Interviewer: A glutamine on a helix of our target, a YraN family protein from Marinomonas, hydrogen-bonds to the backbone of two loops of the starting antibody Fv.

The target is: MQRKQAQTNDLPLKKTIGNQAEKLAKLFLENENLTFIENNFLCQFGEIDLIFTDSNSIIFVEVRYRSSKSRGSAAESITLSKQRKVSKSAQYWLKKQQLELSPIRFDAILFDGEVSINNLNWIKAIF

The starting design is: VH: EVQLQESGAELMKPGASVKISCKATGYKYPSNFSEWIKQRPGHSLEWIGEIISGINIRYYNEKVKGKVTFTADASSNTAYMQLSSLTSEDSAVYYCAREEGDDDYWGQGTTLTVSS VL: DIELTQSPATLSVTPGDSVSLSCRASQSVSNDLHWYQQKSHESPRLLIKYASESLSGIPSRFSGSGSGTDFTLSINSVETEDFGVYFCQQDNSDYATFGGGTKLDIK

Predicted starting complex, target first:
């Protein structure tokens, strides 16, 4: 069950798995020569899991994982509603940073099954 | 105070196009997005979609694909919705809306009547 | 699309009565369920967000509860300005959807 604030009020096991997925995604992207800016940006419109730059663009990253075998793939959990919330949050972040004219990209890091490098799929410009 | 002012009522013929505007005014206008909602007489509300104009992204309800186009003019704080190939099913009140902090802002509604 | 079923369709009450309006989702929407009020000839107004979060400027007699598929809007001691139509709305999937509404009428 996802709560309105995923970090503090969620079930402990799902939060622990989610935290592990975000930590691994961050390390992976750093090893791919992206520069970390911040994580878990929360605003009135939603949350952005990870924010990076590649020297040209600001890259907003959504981290998803499949929580059980009976669910669909991790990609199916990124609904249009979620995309809209992430997009509004990104616009808000850019305004706060005075980076409104910066090129941007939305990426996803998806884990299908166990949270591990072997199950990690990086999708650039997913929307 | 923040206010959303929509363009006036429209009477249109089938097959025509119409462009509805939504101008935001008020002190400190911090967000650049507009949602659009349709309400036919005696019916519930129907979400049409949203423009997030600061990053130039648009989301449309699949049911309106090809019928609706969102644009915006940042210098005038005005969002636009164009409806094309009008039919009688497009006759409705159209609202623009946005969320700002804990507040919810709606335009007054634009009544569109499509008749032969 | 997630279907929201509101009941009853119409509720006739005397000012001072307390009422509960039901919204049932066809699948879980977690807590991503919101309530709007629309008075005659007016734009909708947000009353409750995220199932139970109160809003500044909304009278405390309005409260929301529920999660998953079953949600309730409660109005404690209805006032004459409360008559109108109440809609629930979800935004937990690909498209936001609204319920059909409950009309709150004076008896």
């Amino acid at each position: 069950m996802q709560r309105k604030q995923a970090q503090t009020n969620d079930l402990p096991l799902k939060k622990t798995i989610g935290n592990q997925a975000e930590k691994l995604a961050k390390l992976f992207l750093e090893n791919e020569n992206l520069t970390f800016i911040e994580n878990n940006f929360l605003c009135q419109f939603g949350e952005i899991d990870l924010i990076f730059t590649d020297s040209n663009s600001i890259i907003f990253v959504e981290v998803r994982y499949r929580s059980s075998k009976s669910r669909g793939s991790a990609a199916e959990s990124i609904t249009l509603s979620k995309q809209r919330k992430v997009s509004k949050s990104a616009q808000y972040w850019l305004k706060k940073q005075q980076l409104e004219l910066s090129p941007i990209r939305f990426d996803a890091i998806l884990f299908d099954g166990e949270v591990s490098i072997n199950n990690l799929n990086w999708i650039k410009a997913i929307f | 105070e923040v206010q959303l002012q929509e363009s006036g009522a429209e009477l249109m013929k089938p097959g025509a196009s119409v462009k509805i505007s939504c101008k935001a005014t008020g002190y400190k206008y911090p967000s650049n997005f507009s949602e659009w909602i349709k309400q036919r007489p005696g019916h519930s509300l129907e979400w049409i979609g949203e423009i997030i104009s600061g990053i130039n992204i648009r989301y449309y309800n699949e049911k309106v694909k090809g019928k609706v186009t969102f644009t915006a003019d940042a210098s005038s704080n005005t969002a636009y919705m164009q409806l094309s190939s009008l039919t009688s099913e497009d006759s409705a009140v159209y609202y623009c809306a946005r969320e700002e902090g804990d507040d919810d802002y709606w335009g007054q509604g634009t009544t569109l009547t499509v008749s032969s | 699309d997630i279907e929201l079923t509101q009941s009853p369709a119409t509720l006739s009450v005397t000012p001072g009565d307390s009422v509960s309006l039901s919204c049932r989702a066809s699948q879980s929407v977690s807590n991503d369920l919101h309530w709007y009020q629309q008075k005659s000839h007016e734009s909708p107004r947000l009353l409750i967000k995220y199932a139970s979060e109160s809003l500044s400027g909304i009278p405390s007699r309005f409260s929301g509860s529920g999660s998953g598929t079953d949600f309730t809007l409660s109005i404690n001691s209805v006032e004459t300005e409360d008559f109108g139509v109440y809609f629930c709305q979800q935004d937990n999937s690909d498209y936001a959807t609204f319920g059909g509404g409950t009309k709150l009428d004076i008896k």

Numbering is sequential along each chain. HC and LC mark the binder's heavy and light chains, and unmarked residues are the target's. What are we judging from?

Designer: Every structure and outcome is computed from a model of the complex, and none is measured.

Interviewer: The first round pairs HC p.Ser31Val with HC p.Ile55Glu. What happens?

Designer: The calculation strongly disfavors it, and no reliable pose emerges. HC Ser31 only grazes the target, but HC Ile55 rests against Ser87, Gln91, Ile104 and Phe106. A charge probably suits that partly greasy patch poorly.

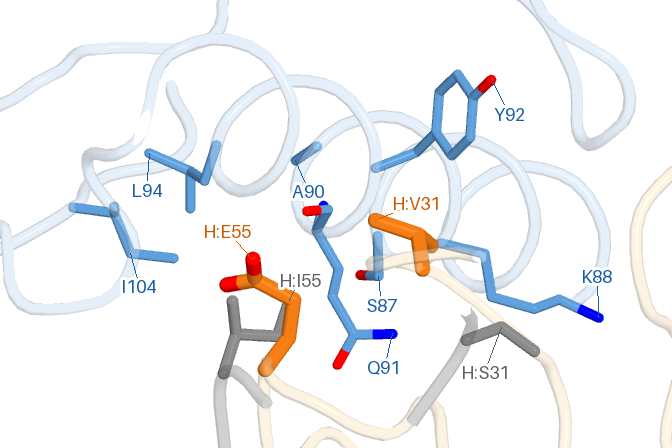
HC p.Ile55Glu and p.Ser31Val are overlaid on the earlier pose near Gln91 and Ile104, with old side chains gray, new ones orange and target residues blue. These views use one predicted model apiece and draw its polar contacts as dashes; some don't hold up in repeat predictions, and the text doesn't count them.

Interviewer: What about LC p.Glu53Gln with LC p.Asp94Met?

Designer: Strongly disfavored, again without a dependable pose. LC Glu53 has no lasting contact, whereas LC Asp94 touches Leu80 and hydrogen-bonds to its backbone. Methionine cannot easily replace that bond, a possible cause.

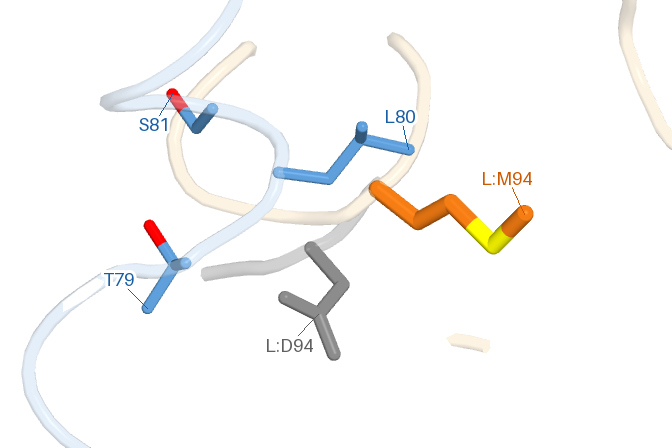
LC p.Asp94Met is shown with Thr79, Leu80 and Ser81.

Interviewer: And HC p.Ile52Val with LC p.Tyr50Asp?

Designer: This is heavily disfavored. Valine keeps isoleucine's contacts with Ser87, Lys88 and Gln91, while LC position 50 loses a faint touch on Lys4. The pose moves, and LC Asp91 loses hydrogen bonds to Ser81 and Lys85. The smaller valine may seat the helix differently.

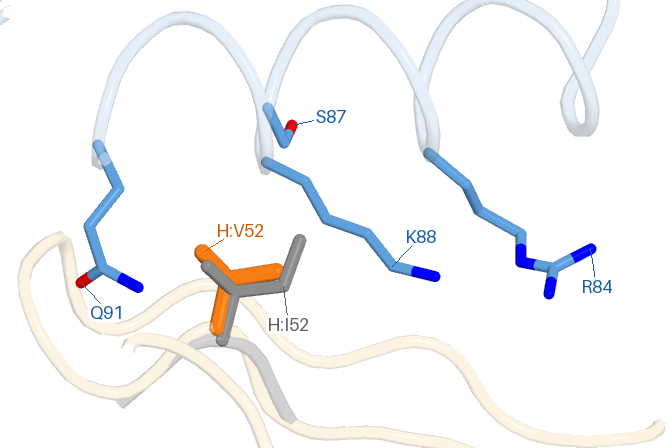
HC p.Ile52Val appears beside Ser87, Lys88 and Gln91.

Interviewer: How do HC p.Tyr59Asn and LC p.Glu53Ile fare?

Designer: The calculation goes strongly against them. HC Tyr59 lies along Leu80, Gln83 and Arg84, hydrogen-bonding to Ser87 and the Gln83 backbone. The shorter asparagine holds none of this, and the binder shifts. LC position 53 makes no stable contact either way, so the lost tyrosine is the likelier cause.

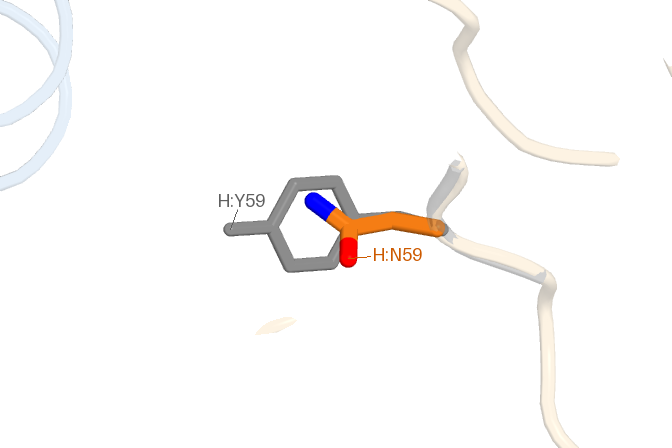
HC p.Tyr59Asn is shown with the old binder overlaid on the new pose and no target residue near enough to draw.

Interviewer: Take HC p.Ile52Ala with LC p.Ser93Tyr.

Designer: They are strongly disfavored, leaving the placement uncertain. Alanine offers less surface to the helix, and tyrosine adds bulk where LC Ser93 bonds backbone to backbone with Ser81. Either could be responsible.

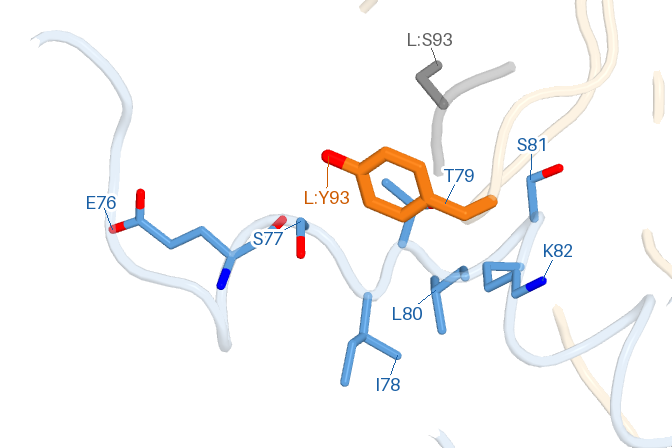
LC p.Ser93Tyr is overlaid on the earlier pose near Thr79, Leu80 and Ser81.

Interviewer: What of HC p.Ile52Leu with LC p.Asn92Asp?

Designer: The calculation favors this pair, so it becomes the running best. Leucine keeps isoleucine's size and its contacts with Ser87, Lys88 and Gln91. LC Asp92, like the asparagine, only brushes Ser81. Some packing against Lys88 and Phe106 is lost elsewhere, so the contacts don't explain the gain.

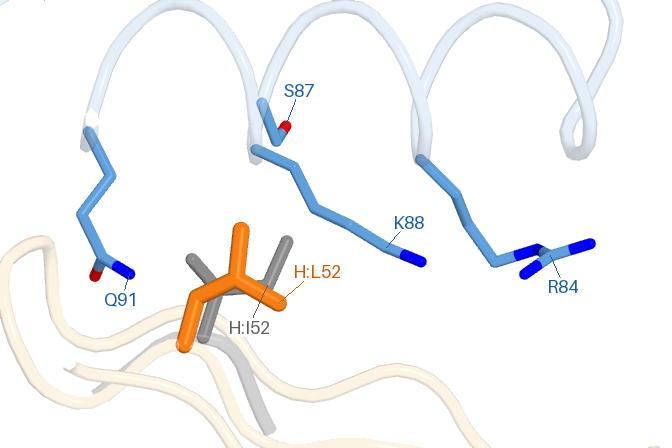
HC p.Ile52Leu is drawn with Ser87, Lys88 and Gln91.

Interviewer: On that background, HC p.Ser31Tyr and LC p.Ser93Gly?

Designer: Favored, and both join the running best. HC Tyr31 loses serine's light touch on Lys95, and LC Gly93 gives up a backbone bond to Ser81. However, LC Asp94 now bonds to the Ser81 backbone, and salt bridges form from LC Asp91 to Lys88 and HC Glu100 to Lys95, while LC Asp32 loses one to Lys85. Glycine's flexibility may let its loop resettle.

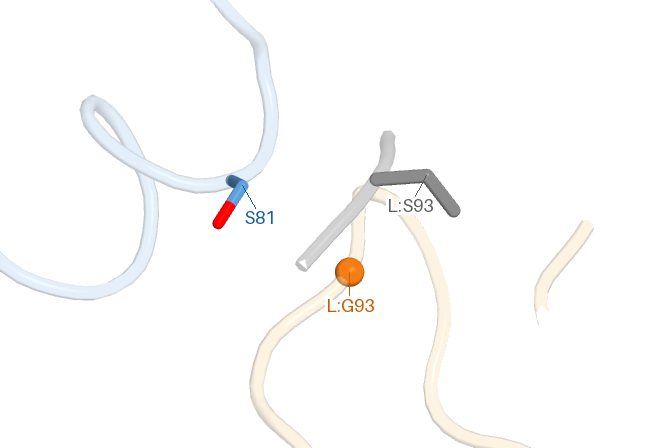
LC p.Ser93Gly is shown next to Ser81.

Interviewer: Next, HC p.Glu50Asp with HC p.Tyr59Arg?

Designer: That round is sharply disfavored and yields no trustworthy pose. HC Glu50 forms salt bridges with Arg84 and Lys88, which the shorter aspartate may struggle to reach. Arginine meanwhile replaces the well-connected tyrosine with a positive charge near Arg84.

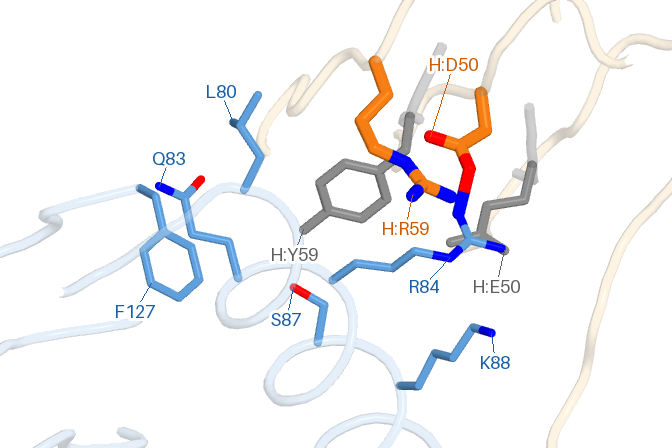
HC p.Tyr59Arg and p.Glu50Asp appear with Gln83, Arg84, Ser87 and Lys88.

Interviewer: And HC p.Ile57Asn with LC p.Tyr95Phe?

Designer: The calculation disfavors them. Asparagine trades packing against Phe106 for a hydrogen bond to Ser87, while phenylalanine keeps tyrosine's contact with Leu80. HC Ile55 gains Phe106 but lets go of Gln91, suggesting that the new bond comes at the expense of the loop's seating.

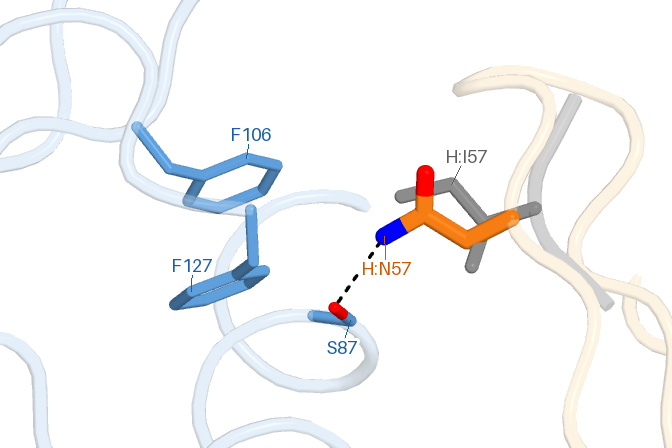
HC p.Ile57Asn is drawn with Ser87, Phe106 and Phe127.

Interviewer: What comes of HC p.Asn32Leu and LC p.Asp91Tyr?

Designer: They are disfavored by a wide margin. Leucine retains the backbone bond to Gln91 but loses asparagine's side-chain contacts there. Tyrosine touches and hydrogen-bonds to Arg84, yet being neutral, it forfeits the salt bridges to Arg84 and Lys88. Both losses plausibly matter.

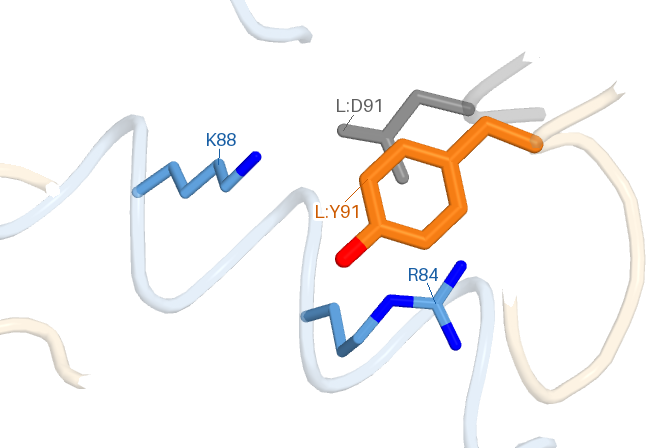
LC p.Asp91Tyr is shown beside Arg84 and Lys88.

Interviewer: Consider HC p.Leu52Ala with LC p.Asp94Glu.

Designer: Strongly disfavored, with no credible pose. Alanine removes most of the side chain lying against the helix. Glutamate keeps its charge but may be too long for aspartate's bond to the Ser81 backbone.

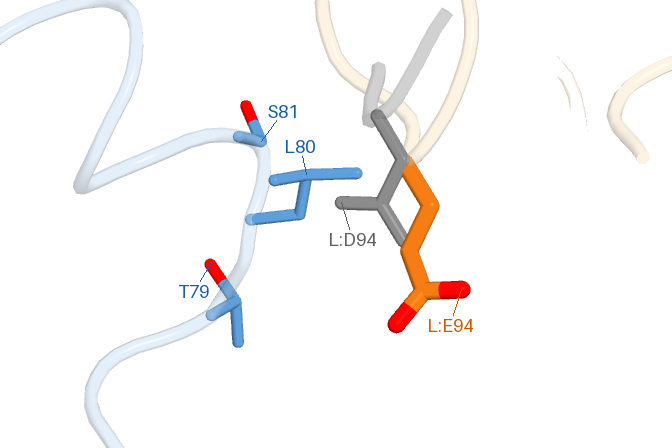
LC p.Asp94Glu appears with Thr79, Leu80 and Ser81.

Interviewer: How about HC p.Phe33Glu with LC p.Asp94Leu?

Designer: This pair is disfavored. Glutamate only skims Lys88 and Gln91, forming no salt bridge to replace phenylalanine's packing against Lys88. Leucine still meets Leu80, but its side chain cannot bond to the Ser81 backbone.

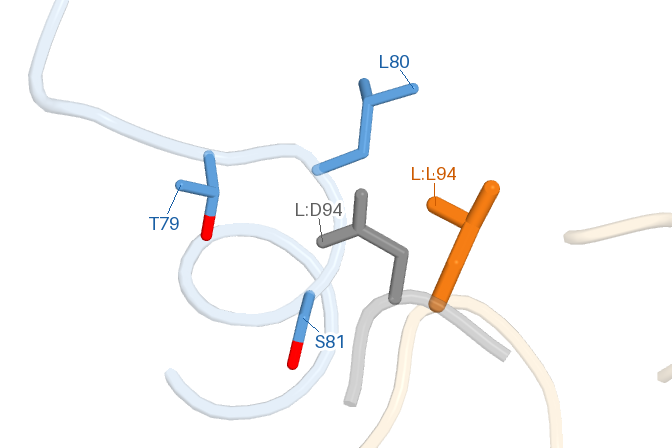
LC p.Asp94Leu is drawn with Thr79, Leu80 and Ser81.

Interviewer: And HC p.Leu52Ala with HC p.Ile55Leu?

Designer: The calculation strongly disfavors the combination. Alanine loses hold of the helix, and HC Leu55 keeps only Ile104. Backbone bonds to Gln91 vanish at HC positions 32, 54 and 55. Every round with HC Ala52 fares poorly, suggesting a need for bulk there, though each includes another replacement.

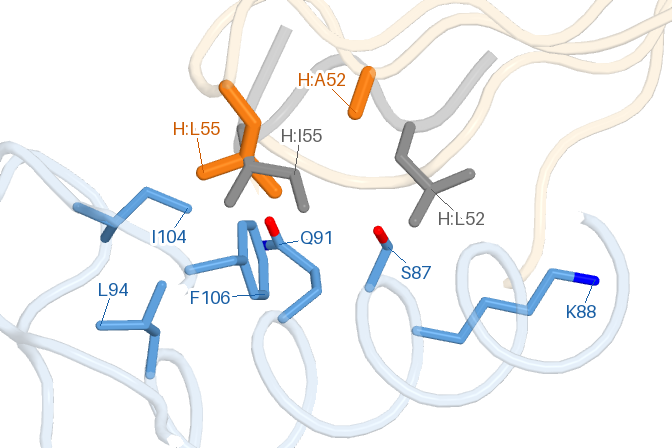
HC p.Ile55Leu and p.Leu52Ala are shown with Ser87, Lys88, Gln91 and Ile104.

Interviewer: What about HC p.Phe33Ile, p.Glu100Asp and p.Asp102Glu together?

Designer: The calculation favors them, and they are carried forward. HC Ile33 keeps Lys88 and adds Phe45. HC Asp100 exchanges a salt bridge to Lys95 for a backbone bond. HC Glu102, longer than the unengaged aspartate, hydrogen-bonds to Tyr92 and forms salt bridges with Lys95 and Lys96. HC Tyr29 and HC Tyr31 also meet the target's Glu100. The credit cannot be divided among the three.

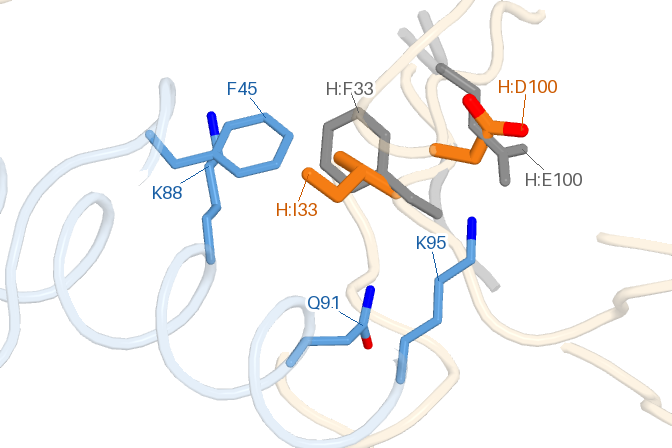
HC p.Phe33Ile and p.Glu100Asp appear with Phe45, Lys88, Gln91 and Lys95.

Interviewer: Which design comes out best overall?

Designer: That one, which the calculation strongly favors over the start, with a confidently predicted interface. It carries HC Tyr31, Ile33, Leu52, Asp100 and Glu102, plus LC Asp92 and Gly93.

Its sequence is: VH: EVQLQESGAELMKPGASVKISCKATGYKYPYNISEWIKQRPGHSLEWIGEILSGINIRYYNEKVKGKVTFTADASSNTAYMQLSSLTSEDSAVYYCAREDGEDDYWGQGTTLTVSS VL: DIELTQSPATLSVTPGDSVSLSCRASQSVSNDLHWYQQKSHESPRLLIKYASESLSGIPSRFSGSGSGTDFTLSINSVETEDFGVYFCQQDDGDYATFGGGTKLDIK

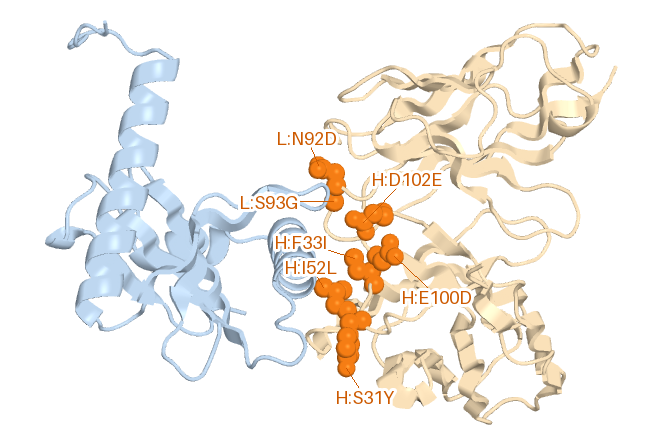
The whole final complex has the target pale blue, the binder pale orange and side chains that differ from the start as orange spheres.

Interviewer: So what does this target want from a binder?

Designer: The predictions favor acidic side chains that reach its positive charges: HC Glu50 and LC Asp91 for Arg84 and Lys88, LC Asp92 for Lys85, and HC Glu102 for Lys95 and Lys96. They favor hydrophobic packing from HC Ile33 against Phe45, HC Leu52 along the helix, and HC Ile55 and Ile57 against Ile104 and Phe106, with backbone bonds surrounding Gln91. Near Leu80, they favor HC Tyr59's ring and hydroxyl, a small LC Gly93, and a short LC Asp94 bonding to the target's backbone.

Since replacements come in groups, individual preferences remain inferences. The predictions argue against shrinking HC position 52, putting a charge at HC positions 33 or 55, and replacing HC Tyr59, LC Asp91 or LC Asp94.